Engineer: The target is the archaeal large ribosomal subunit protein uL30: MNQNQTIEGATRPKLFLAVRIRGTVGDNPRMELALKSLGMESKFNARLVPGNPDMLGMLRKAKDQVTWGELEPETLEMILSKRAEKSGPGPHRLDEEFARLHFKIQDLGDLAKQIIGGEVDLQRLWRAGVKSTIRLHPPKGGFKKSTKRPYNSSGELGYRGREINRLAKRMI

The starting binder is: MTEEEYEEVYEEAAERFEEITKHDDKQFEEWVEEMENDPDYTPKNIEQAREEHEEEREYDFEEFLKSRLEEFEEENQ

The two are predicted to dock like this:
Amino acid sequence: MNQNQTIEGATRPKLFLAVRIRGTVGDNPRMELALKSLGMESKFNARLVPGNPDMLGMLRKAKDQVTWGELEPETLEMILSKRAEKSGPGPHRLDEEFARLHFKIQDLGDLAKQIIGGEVDLQRLWRAGVKSTIRLHPPKGGFKKSTKRPYNSSGELGYRGREINRLAKRMI
Amino acid sequence: MTEEEYEEVYEEAAERFEEITKHDDKQFEEWVEEMENDPDYTPKNIEQAREEHEEEREYDFEEFLKSRLEEFEEENQ
């Protein structure tokens, strides 16, 4: 059953990827609370974030540590196959058996498309045992600009639109 | 501030900074190990990541210490 129903005349919020690119710095309890709520308590943690106003507001509270943007299906497939982890005993990586068992979906590529399209909501993903926090690697080639400035001001922080996918692919 | 006061603030800042950052450092070393076993990562990629981590750590400590020194001066006016 498709869990994502579009209300007549409305569109679904887009799915975002948020990535923490700075480590813990100083005593900033408001920002640290926002990061904890997002499940990004360590540098290079990432989170799938629905693009509703409340969640985007939380990202803005963490803008000095986090970059984010609209997630594409190819990027999500790579994340699911290489970086996502599941709880419990045994192998922690997701595979085709996981997708078939929990979602009756042939492979992780189709699962990624259905998550982006809203047919599989994030709560189903997390109830199936997938950890909400994604542990990425440092980016291959490093950061191209300052991690202390906003993306729109010759930096790496904050909203970067679909450029998040280019960054994420270097961190998988 | 006296030299002794500076040294006390510095020591406290260094201890707190180490506590704040030790989990990030442990996780970073785990990532280095993972990257060493990943054929898509070159030794140069790993070296660059270490350099960036160290540079960010130095910058962050200097900002953390500066904040602690300013707090001390405000409390002792």
């Amino acid at each position: 059953m498709n869990q994502n129903q579009t209300i007549e005349g409305a569109t679904r919020p887009k799915l975002f990827l948020a990535v923490r690119i700075r480590g813990t710095v100083g005593d900033n309890p408001r920002m640290e609370l926002a990061l904890k709520s997002l499940g990004m308590e360590s540098k290079f943690n990432a989170r799938l974030v629905p693009g509703n106003p409340d969640m985007l507001g939380m990202l803005r509270k963490a803008k000095d540590q986090v970059t984010w943007g609209e997630l594409e299906p190819e990027t999500l497939e790579m994340i699911l196959s290489k970086r996502a982890e599941k709880s419990g005993p045994g192998p922690h990586r997701l595979d085709e058996e996981f997708a078939r068992l929990h979602f009756k979906i042939q492979d992780l590529g189709d699962l990624a498309k259905q998550i982006i399209g809203g047919e599989v909501d994030l709560q189903r993903l997390w109830r199936a045992g997938v950890k909400s926090t994604i542990r990425l690697h440092p980016p291959k080639g490093g950061f191209k600009k300052s991690t202390k400035r906003p993306y729109n001001s010759s930096g790496e922080l904050g909203y970067r639109g679909r450029e998040i996918n280019r960054l994420a692919k270097r961190m998988i | 501030m006296t030299e002794e006061e500076y040294e006390e603030v510095y020591e406290e800042a260094a201890e707190r900074f180490e506590e704040i950052t030790k989990h990030d450092d442990k996780q970073f070393e785990e990532w280095v190990e993972e990257m060493e076993n990943d054929p898509d990562y070159t030794p140069k990629n790993i070296e660059q990541a270490r350099e960036e981590h160290e540079e960010e750590r130095e910058y962050d400590f200097e900002e953390f210490l500066k904040s602690r020194l300013e707090e001390f001066e405000e409390e002792n006016q």

Analyst: All structures and binding effects here are predicted from modelled interfaces, not measured.

Engineer: I'm thinking about A49S and E52L for the binder. Worth it?

Analyst: Probably not; binding is predicted to fall. Binder Ala49 rests against target Pro138, while Glu52 lies against target Gly142 and hydrogen-bonds to the Phe143 backbone. Both replacements only graze that loop, and leucine's side chain cannot form the hydrogen bond. The starting binder remains the parent sequence.

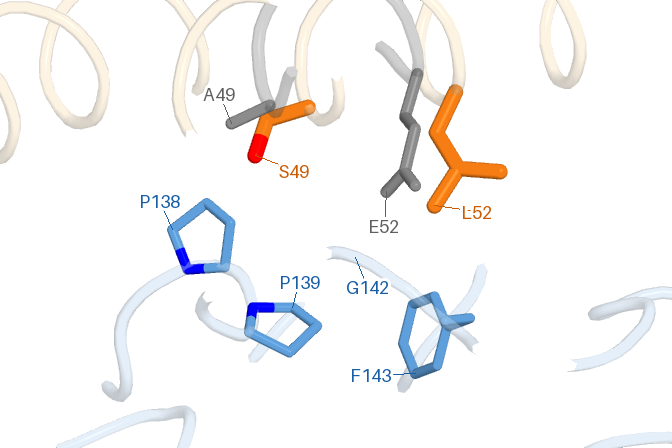
E52L and A49S near target Pro138, Gly142 and Phe143, with old side chains gray, new ones orange and target residues blue. In every panel, a dashed line is a polar contact in that particular model; the description keeps to bonds found in a majority of the models.

Engineer: Is the design with Q27E, Y41R and E52K worse at binding than the parent sequence?

Analyst: Yes, it's predicted to be far worse. Binder Gln27, Tyr41 and Glu52 hydrogen-bond to target Ser42, Pro138 and Phe143, respectively. Added positive charge may suit this basic surface poorly, but the design has no reliable placement to check that against.

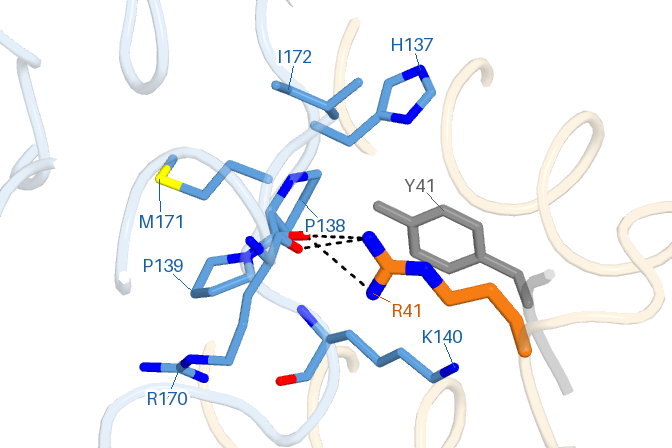
Y41R near target His137, Pro138 and Lys140.

Engineer: Judge I20L, E52K and F64V together: does binding drop?

Analyst: Yes, predicted binding drops. Binder Leu20 and Val64 reach target Val25, but Lys52 gives up the glutamate's hold on target Gly142 and Phe143. Hydrogen bonds to target Ser42 and Lys43 also disappear, so the losses may outweigh the new packing.

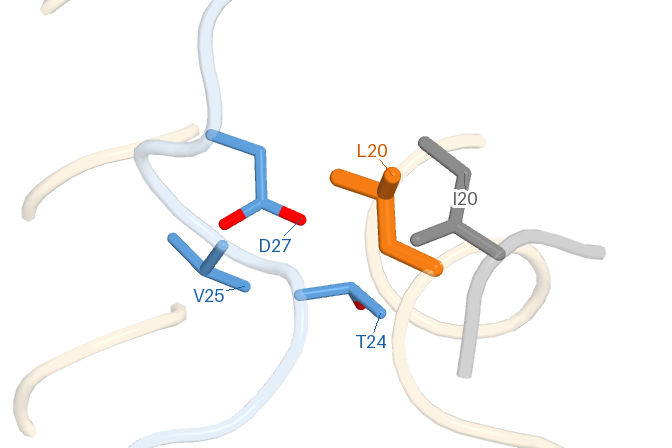
I20L near target Thr24, Val25 and Asp27.

Engineer: Are E30P, E34T and A49P worth making?

Analyst: Probably not; binding is predicted to fall steeply. The mutations replace binder residues that contact target His137 and Pro138, and put a proline in each helix. Helix disruption is plausible, though no dependable bound structure emerges.

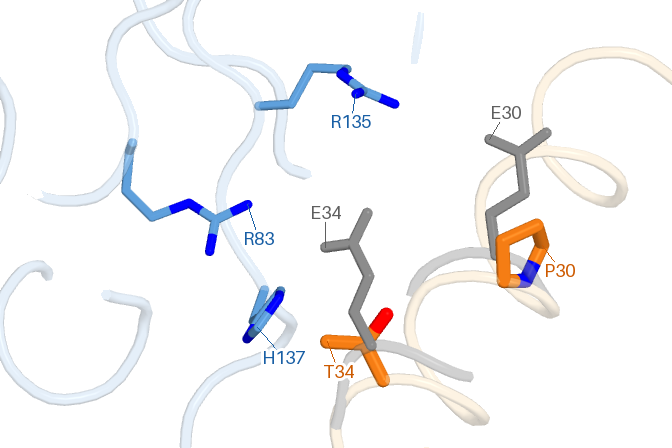
E34T and E30P near target Arg83, Arg135 and His137.

Engineer: Does Y41D with D60N bind worse than the parent sequence?

Analyst: No, it's predicted to bind better. Binder residue 41 trades target Pro138 and Lys140 for a hydrogen bond to His137. Binder Asn60 replaces a salt bridge to target Arg22 with a hydrogen bond and also meets Val25. Elsewhere, binder Asp24 gains a hydrogen bond to target Thr24. Either mutation could be responsible, and both enter the parent sequence.

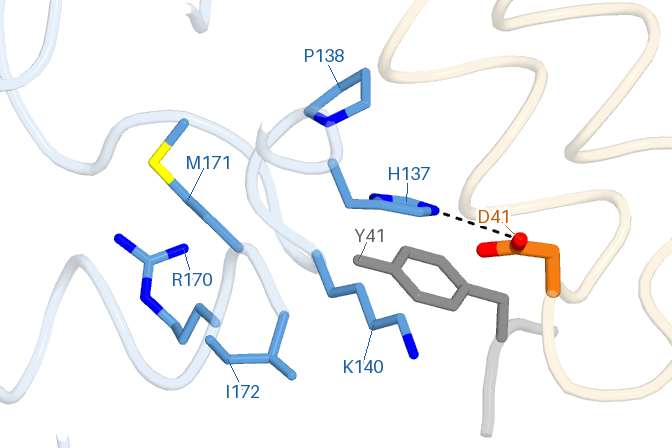
Y41D near target His137, Pro138 and Lys140.

Engineer: Take R16D, W31F and R68Q: does binding drop?

Analyst: Yes, it's expected to drop. Binder Trp31 spreads across target Arg83 and Arg135 through Pro138, hydrogen-bonding to the Leu136 backbone. Phenylalanine keeps some packing but lacks the ring NH for that bond. Binder positions 16 and 68 make no lasting target contact either way.

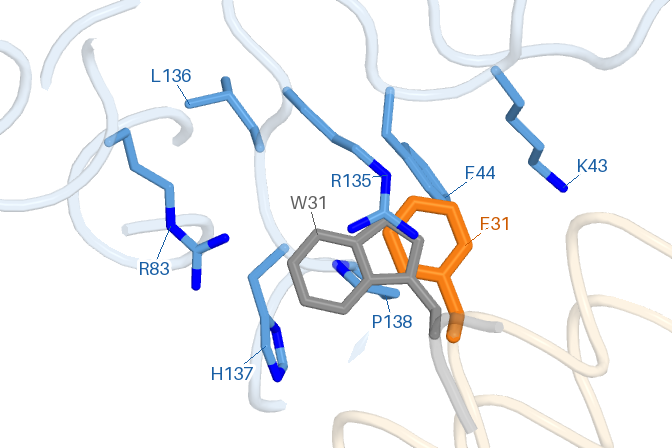
W31F near target Phe44, Arg135, Leu136 and Pro138.

Engineer: Would T2S, E51K and E56D be worth it?

Analyst: Probably, yes. A gain in binding is predicted. The binder's shorter Asp56 keeps the salt bridge to target Lys43 and the hydrogen bond to the Gly23 backbone, and adds a salt bridge to Arg22. That is a plausible cause, as binder positions 2 and 51 have no stable target contact, but it isn't isolated. All three join the parent sequence.

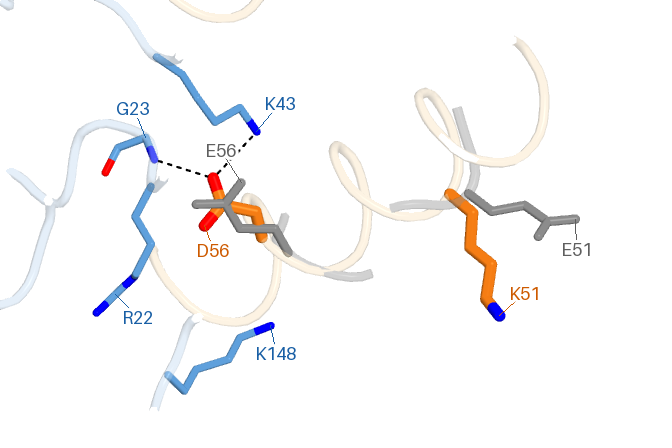
E56D and E51K near target Arg22, Gly23 and Lys43.

Engineer: Is the design with D24E, Q27E and D41Y worse than this parent sequence?

Analyst: Yes, its computed binding is worse. Binder Glu24 keeps the hydrogen bonds to target Thr24 and pairs with Arg20, Glu27 bonds to target Ser42, and Tyr41 trades a hydrogen bond to target His137 for packing. Binder His23 loses its bond to target Ser42, but these mixed changes don't clearly explain the decline.

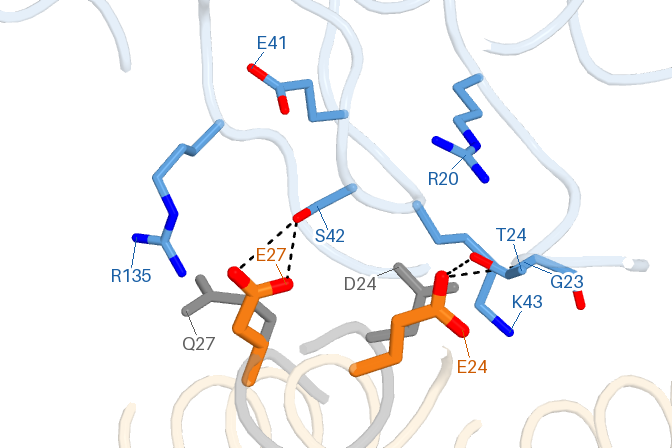
D24E and Q27E near target Arg20, Thr24 and Ser42.

Engineer: Judge W31Y, Y59E and E63K: does binding fall?

Analyst: Yes, predicted binding falls. Binder Tyr31 keeps the bond to target Leu136, and Glu59 forms salt bridges with target Arg22 and Lys148. However, E63K turns a salt bridge with that arginine into a meeting of positive charges, which probably costs something.

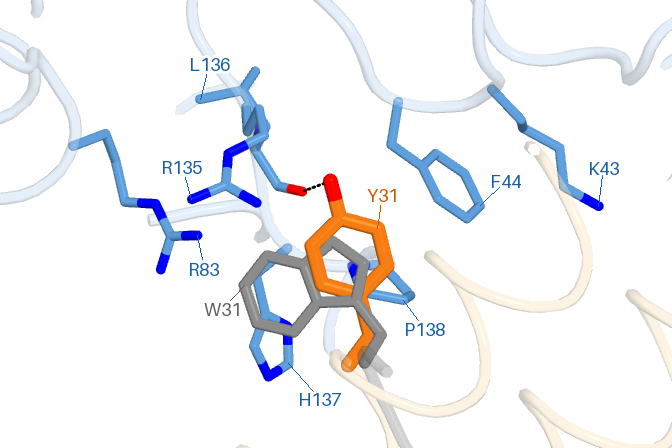
W31Y near target Phe44, Leu136, His137 and Pro138.

Engineer: I'm considering D24A, E30L and E52D. Worth it?

Analyst: Probably not; weaker binding is predicted. Binder Ala24 loses the aspartate's hydrogen bonds to target Thr24. Binder Asp52 still bonds to target Phe143 but no longer covers Gly142, while binder position 30 stays marginal. Either loss could matter.

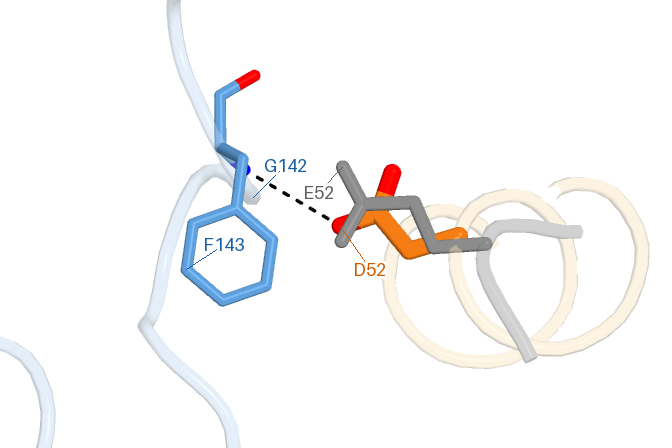
E52D near target Gly142 and Phe143.

Engineer: Is D24E with E55A worse than the parent sequence?

Analyst: Yes, far worse in the prediction. Binder Glu24 bonds to the backbone of target Thr24 but no longer to its side chain, and binder His23 and Gln27 let go of target Ser42. E55A removes a negative charge that only skims target Lys148, though longer-range attraction may count.

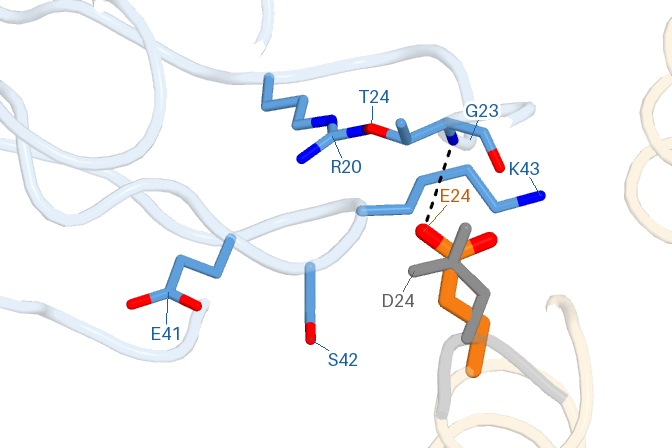
D24E near target Gly23, Thr24 and Ser42.

Engineer: With W31Y, N45D and D56E, does binding drop?

Analyst: Yes, modelled binding drops. Binder Asp45 gains a salt bridge to target Lys140, but Glu56 loses the one to target Arg22, and Tyr31 leaves target Arg83 and His137. This fits a preference for aspartate at binder position 56 without proving it.

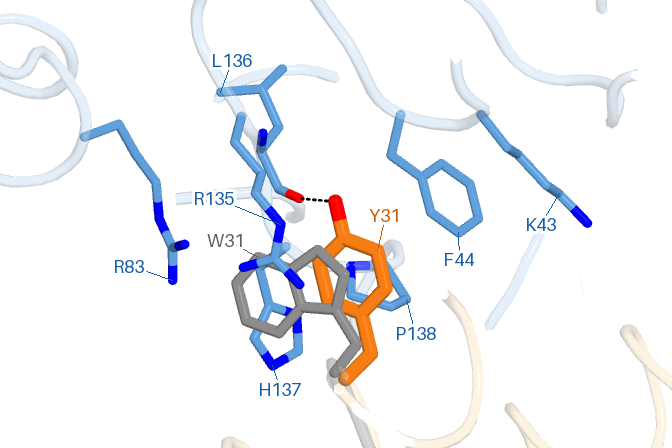
W31Y near target Arg83, Leu136 and His137.

Engineer: Are E34L, E55K and Y59L worthwhile?

Analyst: Probably not; a large loss of binding is predicted. Binder Leu34 cannot keep the glutamate's salt bridge to target Arg135. Binder Tyr59 lies against target Arg22 and Lys148, whereas leucine only brushes the lysine. Binder Lys55 finds no partner, and its charge may be unwelcome here.

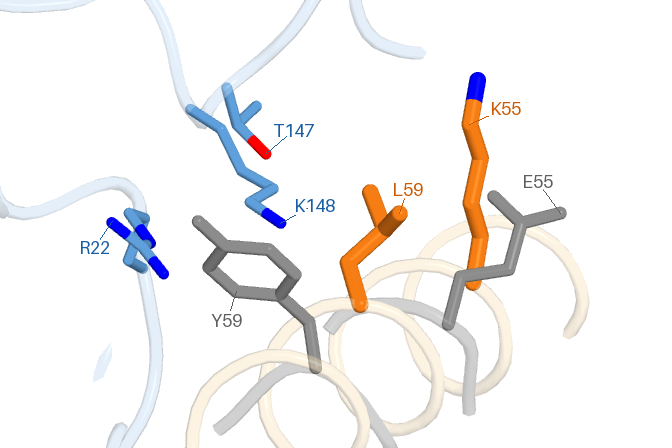
Y59L and E55K near target Arg22 and Lys148.

Engineer: Does the design with W31Y, E55Q and E63A bind worse than the parent sequence?

Analyst: Yes, it's predicted to be worse. Binder Tyr31 again loses target Arg83 and His137, and Gln55 has no lasting contact. Binder Ala63 gives up the salt bridge to target Arg22 and seems too small to compensate, hardly reaching Val25 and Asp27.

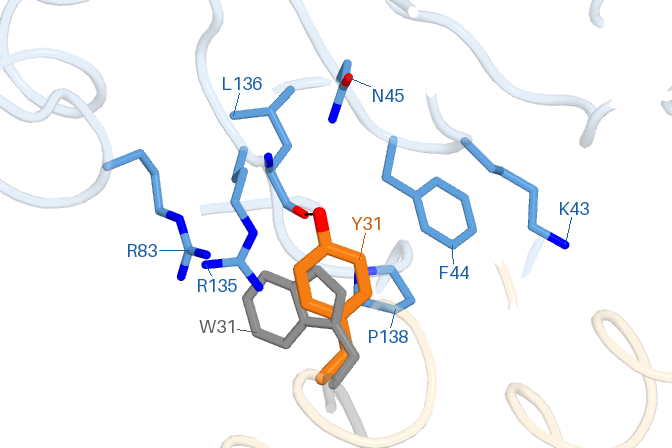
W31Y near target Phe44, Arg83 and Leu136.

Engineer: Judge D24E with R57K: does binding drop?

Analyst: Yes, a drop is predicted. Binder position 57 stays off the target, and Glu24 keeps its bonds to target Thr24 while reaching Arg20. Yet binder Asp56 loses its salt bridge to target Arg22, and binder His23 loses target Ser42, as in each D24E design. The longer side chain may unsettle its neighbours.

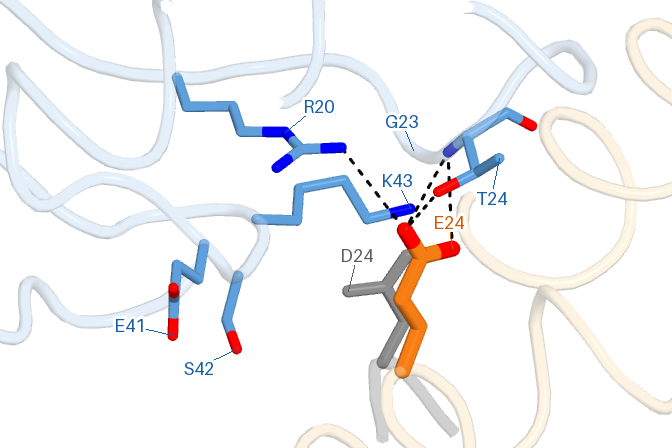
D24E near target Arg20, Thr24 and Ser42.

Engineer: What about E52N, E55A and N60M? Worth it?

Analyst: Probably not; binding is predicted to fall sharply. Binder Glu52 hydrogen-bonds to target Phe143, and Asn60 to target Arg22 and Gly23. Replacing them while shedding negative charge may be costly, but the new complex is too uncertain to interpret.

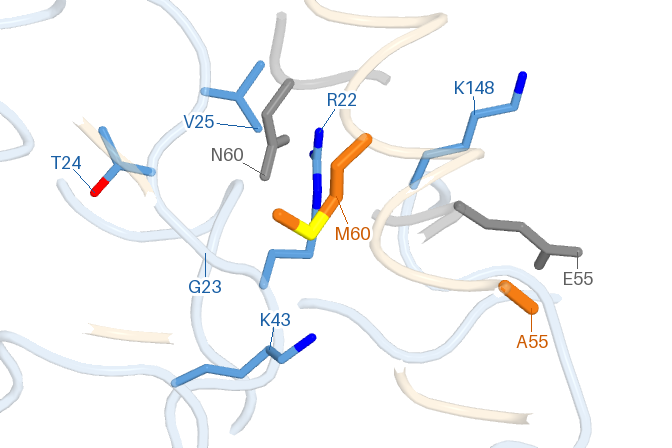
N60M and E55A near target Arg22, Gly23, Val25 and Lys148.

Engineer: Is the design with W31I, D41Y and E63L worse than the parent sequence?

Analyst: No, its predicted binding is better. Binder Ile31 loses the bond to target Leu136 but still sits against His137 and Pro138. Binder Tyr41 covers target His137 and Lys140 and bonds to the Pro138 backbone, while Leu63 swaps a salt bridge for hydrophobic contact with target Val25. Binder Glu34 also gains target Arg83 and His137, perhaps because isoleucine leaves room. No mutation earns sole credit, and all three are carried forward.

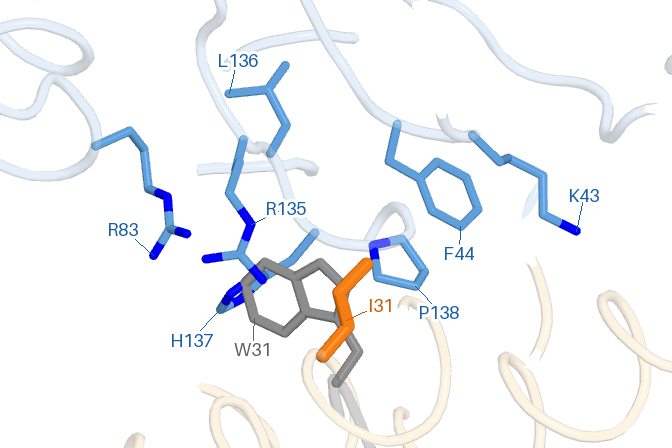
W31I near target Arg83, Leu136, His137 and Pro138.

Engineer: Take N45E with N60D: does binding drop?

Analyst: Yes, it's predicted to drop a long way. Binder position 45 touches target Lys140 either way. Binder Asp60 gains a salt bridge to target Arg22 but loses the asparagine's contacts with Gly23 and Thr24, and binder Asp56 loses its own bridge to that arginine. Aspartate lacks the amide's hydrogen-bond donor, and the neighbouring acids may compete.

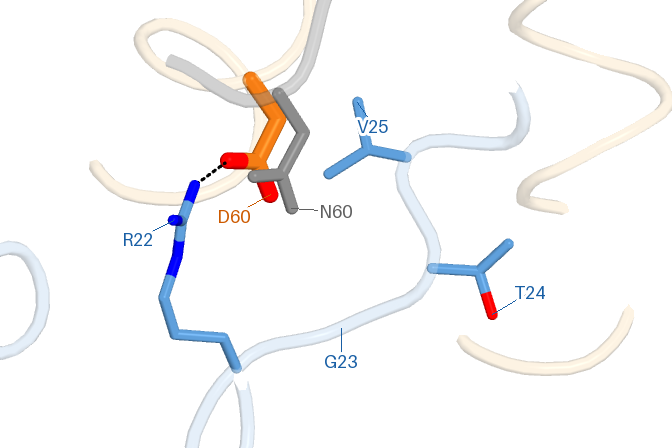
N60D near target Arg22, Gly23, Thr24 and Val25.

Engineer: Which design is best overall?

Analyst: The one carrying T2S, W31I, E51K, E56D, D60N and E63L, with binder Tyr41 restored. Its interface is modelled confidently, and it is predicted to bind far better than the start: MSEEEYEEVYEEAAERFEEITKHDDKQFEEIVEEMENDPDYTPKNIEQARKEHEEDREYNFELFLKSRLEEFEEENQ

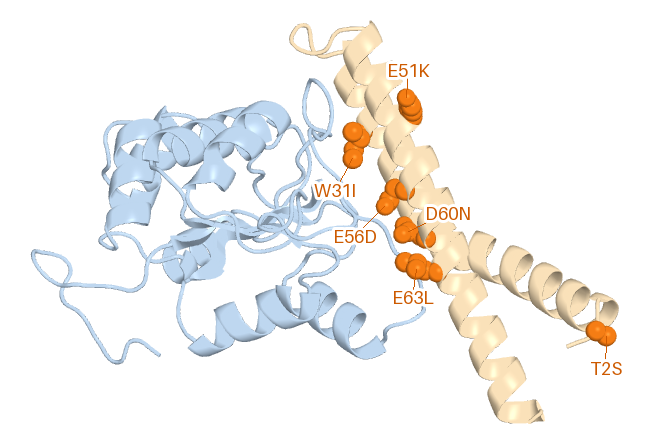
The final complex, with the target pale blue, the binder pale orange and side chains that differ from the start as orange spheres.

Engineer: So what does this target want from a binder?

Analyst: Mutations come in groups, so individual preferences are inferred. Around target Arg22 through Val25, the predictions favor short polar binder side chains: Asp24 for target Thr24, Asp56 between target Arg22 and Lys43, and neutral Asn60 for target Arg22 and Gly23. Binder Leu63 covers target Val25, and Tyr59 lies against target Arg22 and Lys148.

Along the target loop from Arg135 to Phe143, they favor packing from binder Ile31, Tyr41 and Ala49 in combination, with binder Glu34 pairing with the arginines and Glu52 bonding to the backbone. They disfavor designs with helix prolines, lysine at binder positions 52, 55 or 63, longer acids at 24 or 56, phenylalanine or tyrosine at 31, or aspartate at 60. Although the site is basic, an added salt bridge doesn't guarantee better predicted binding.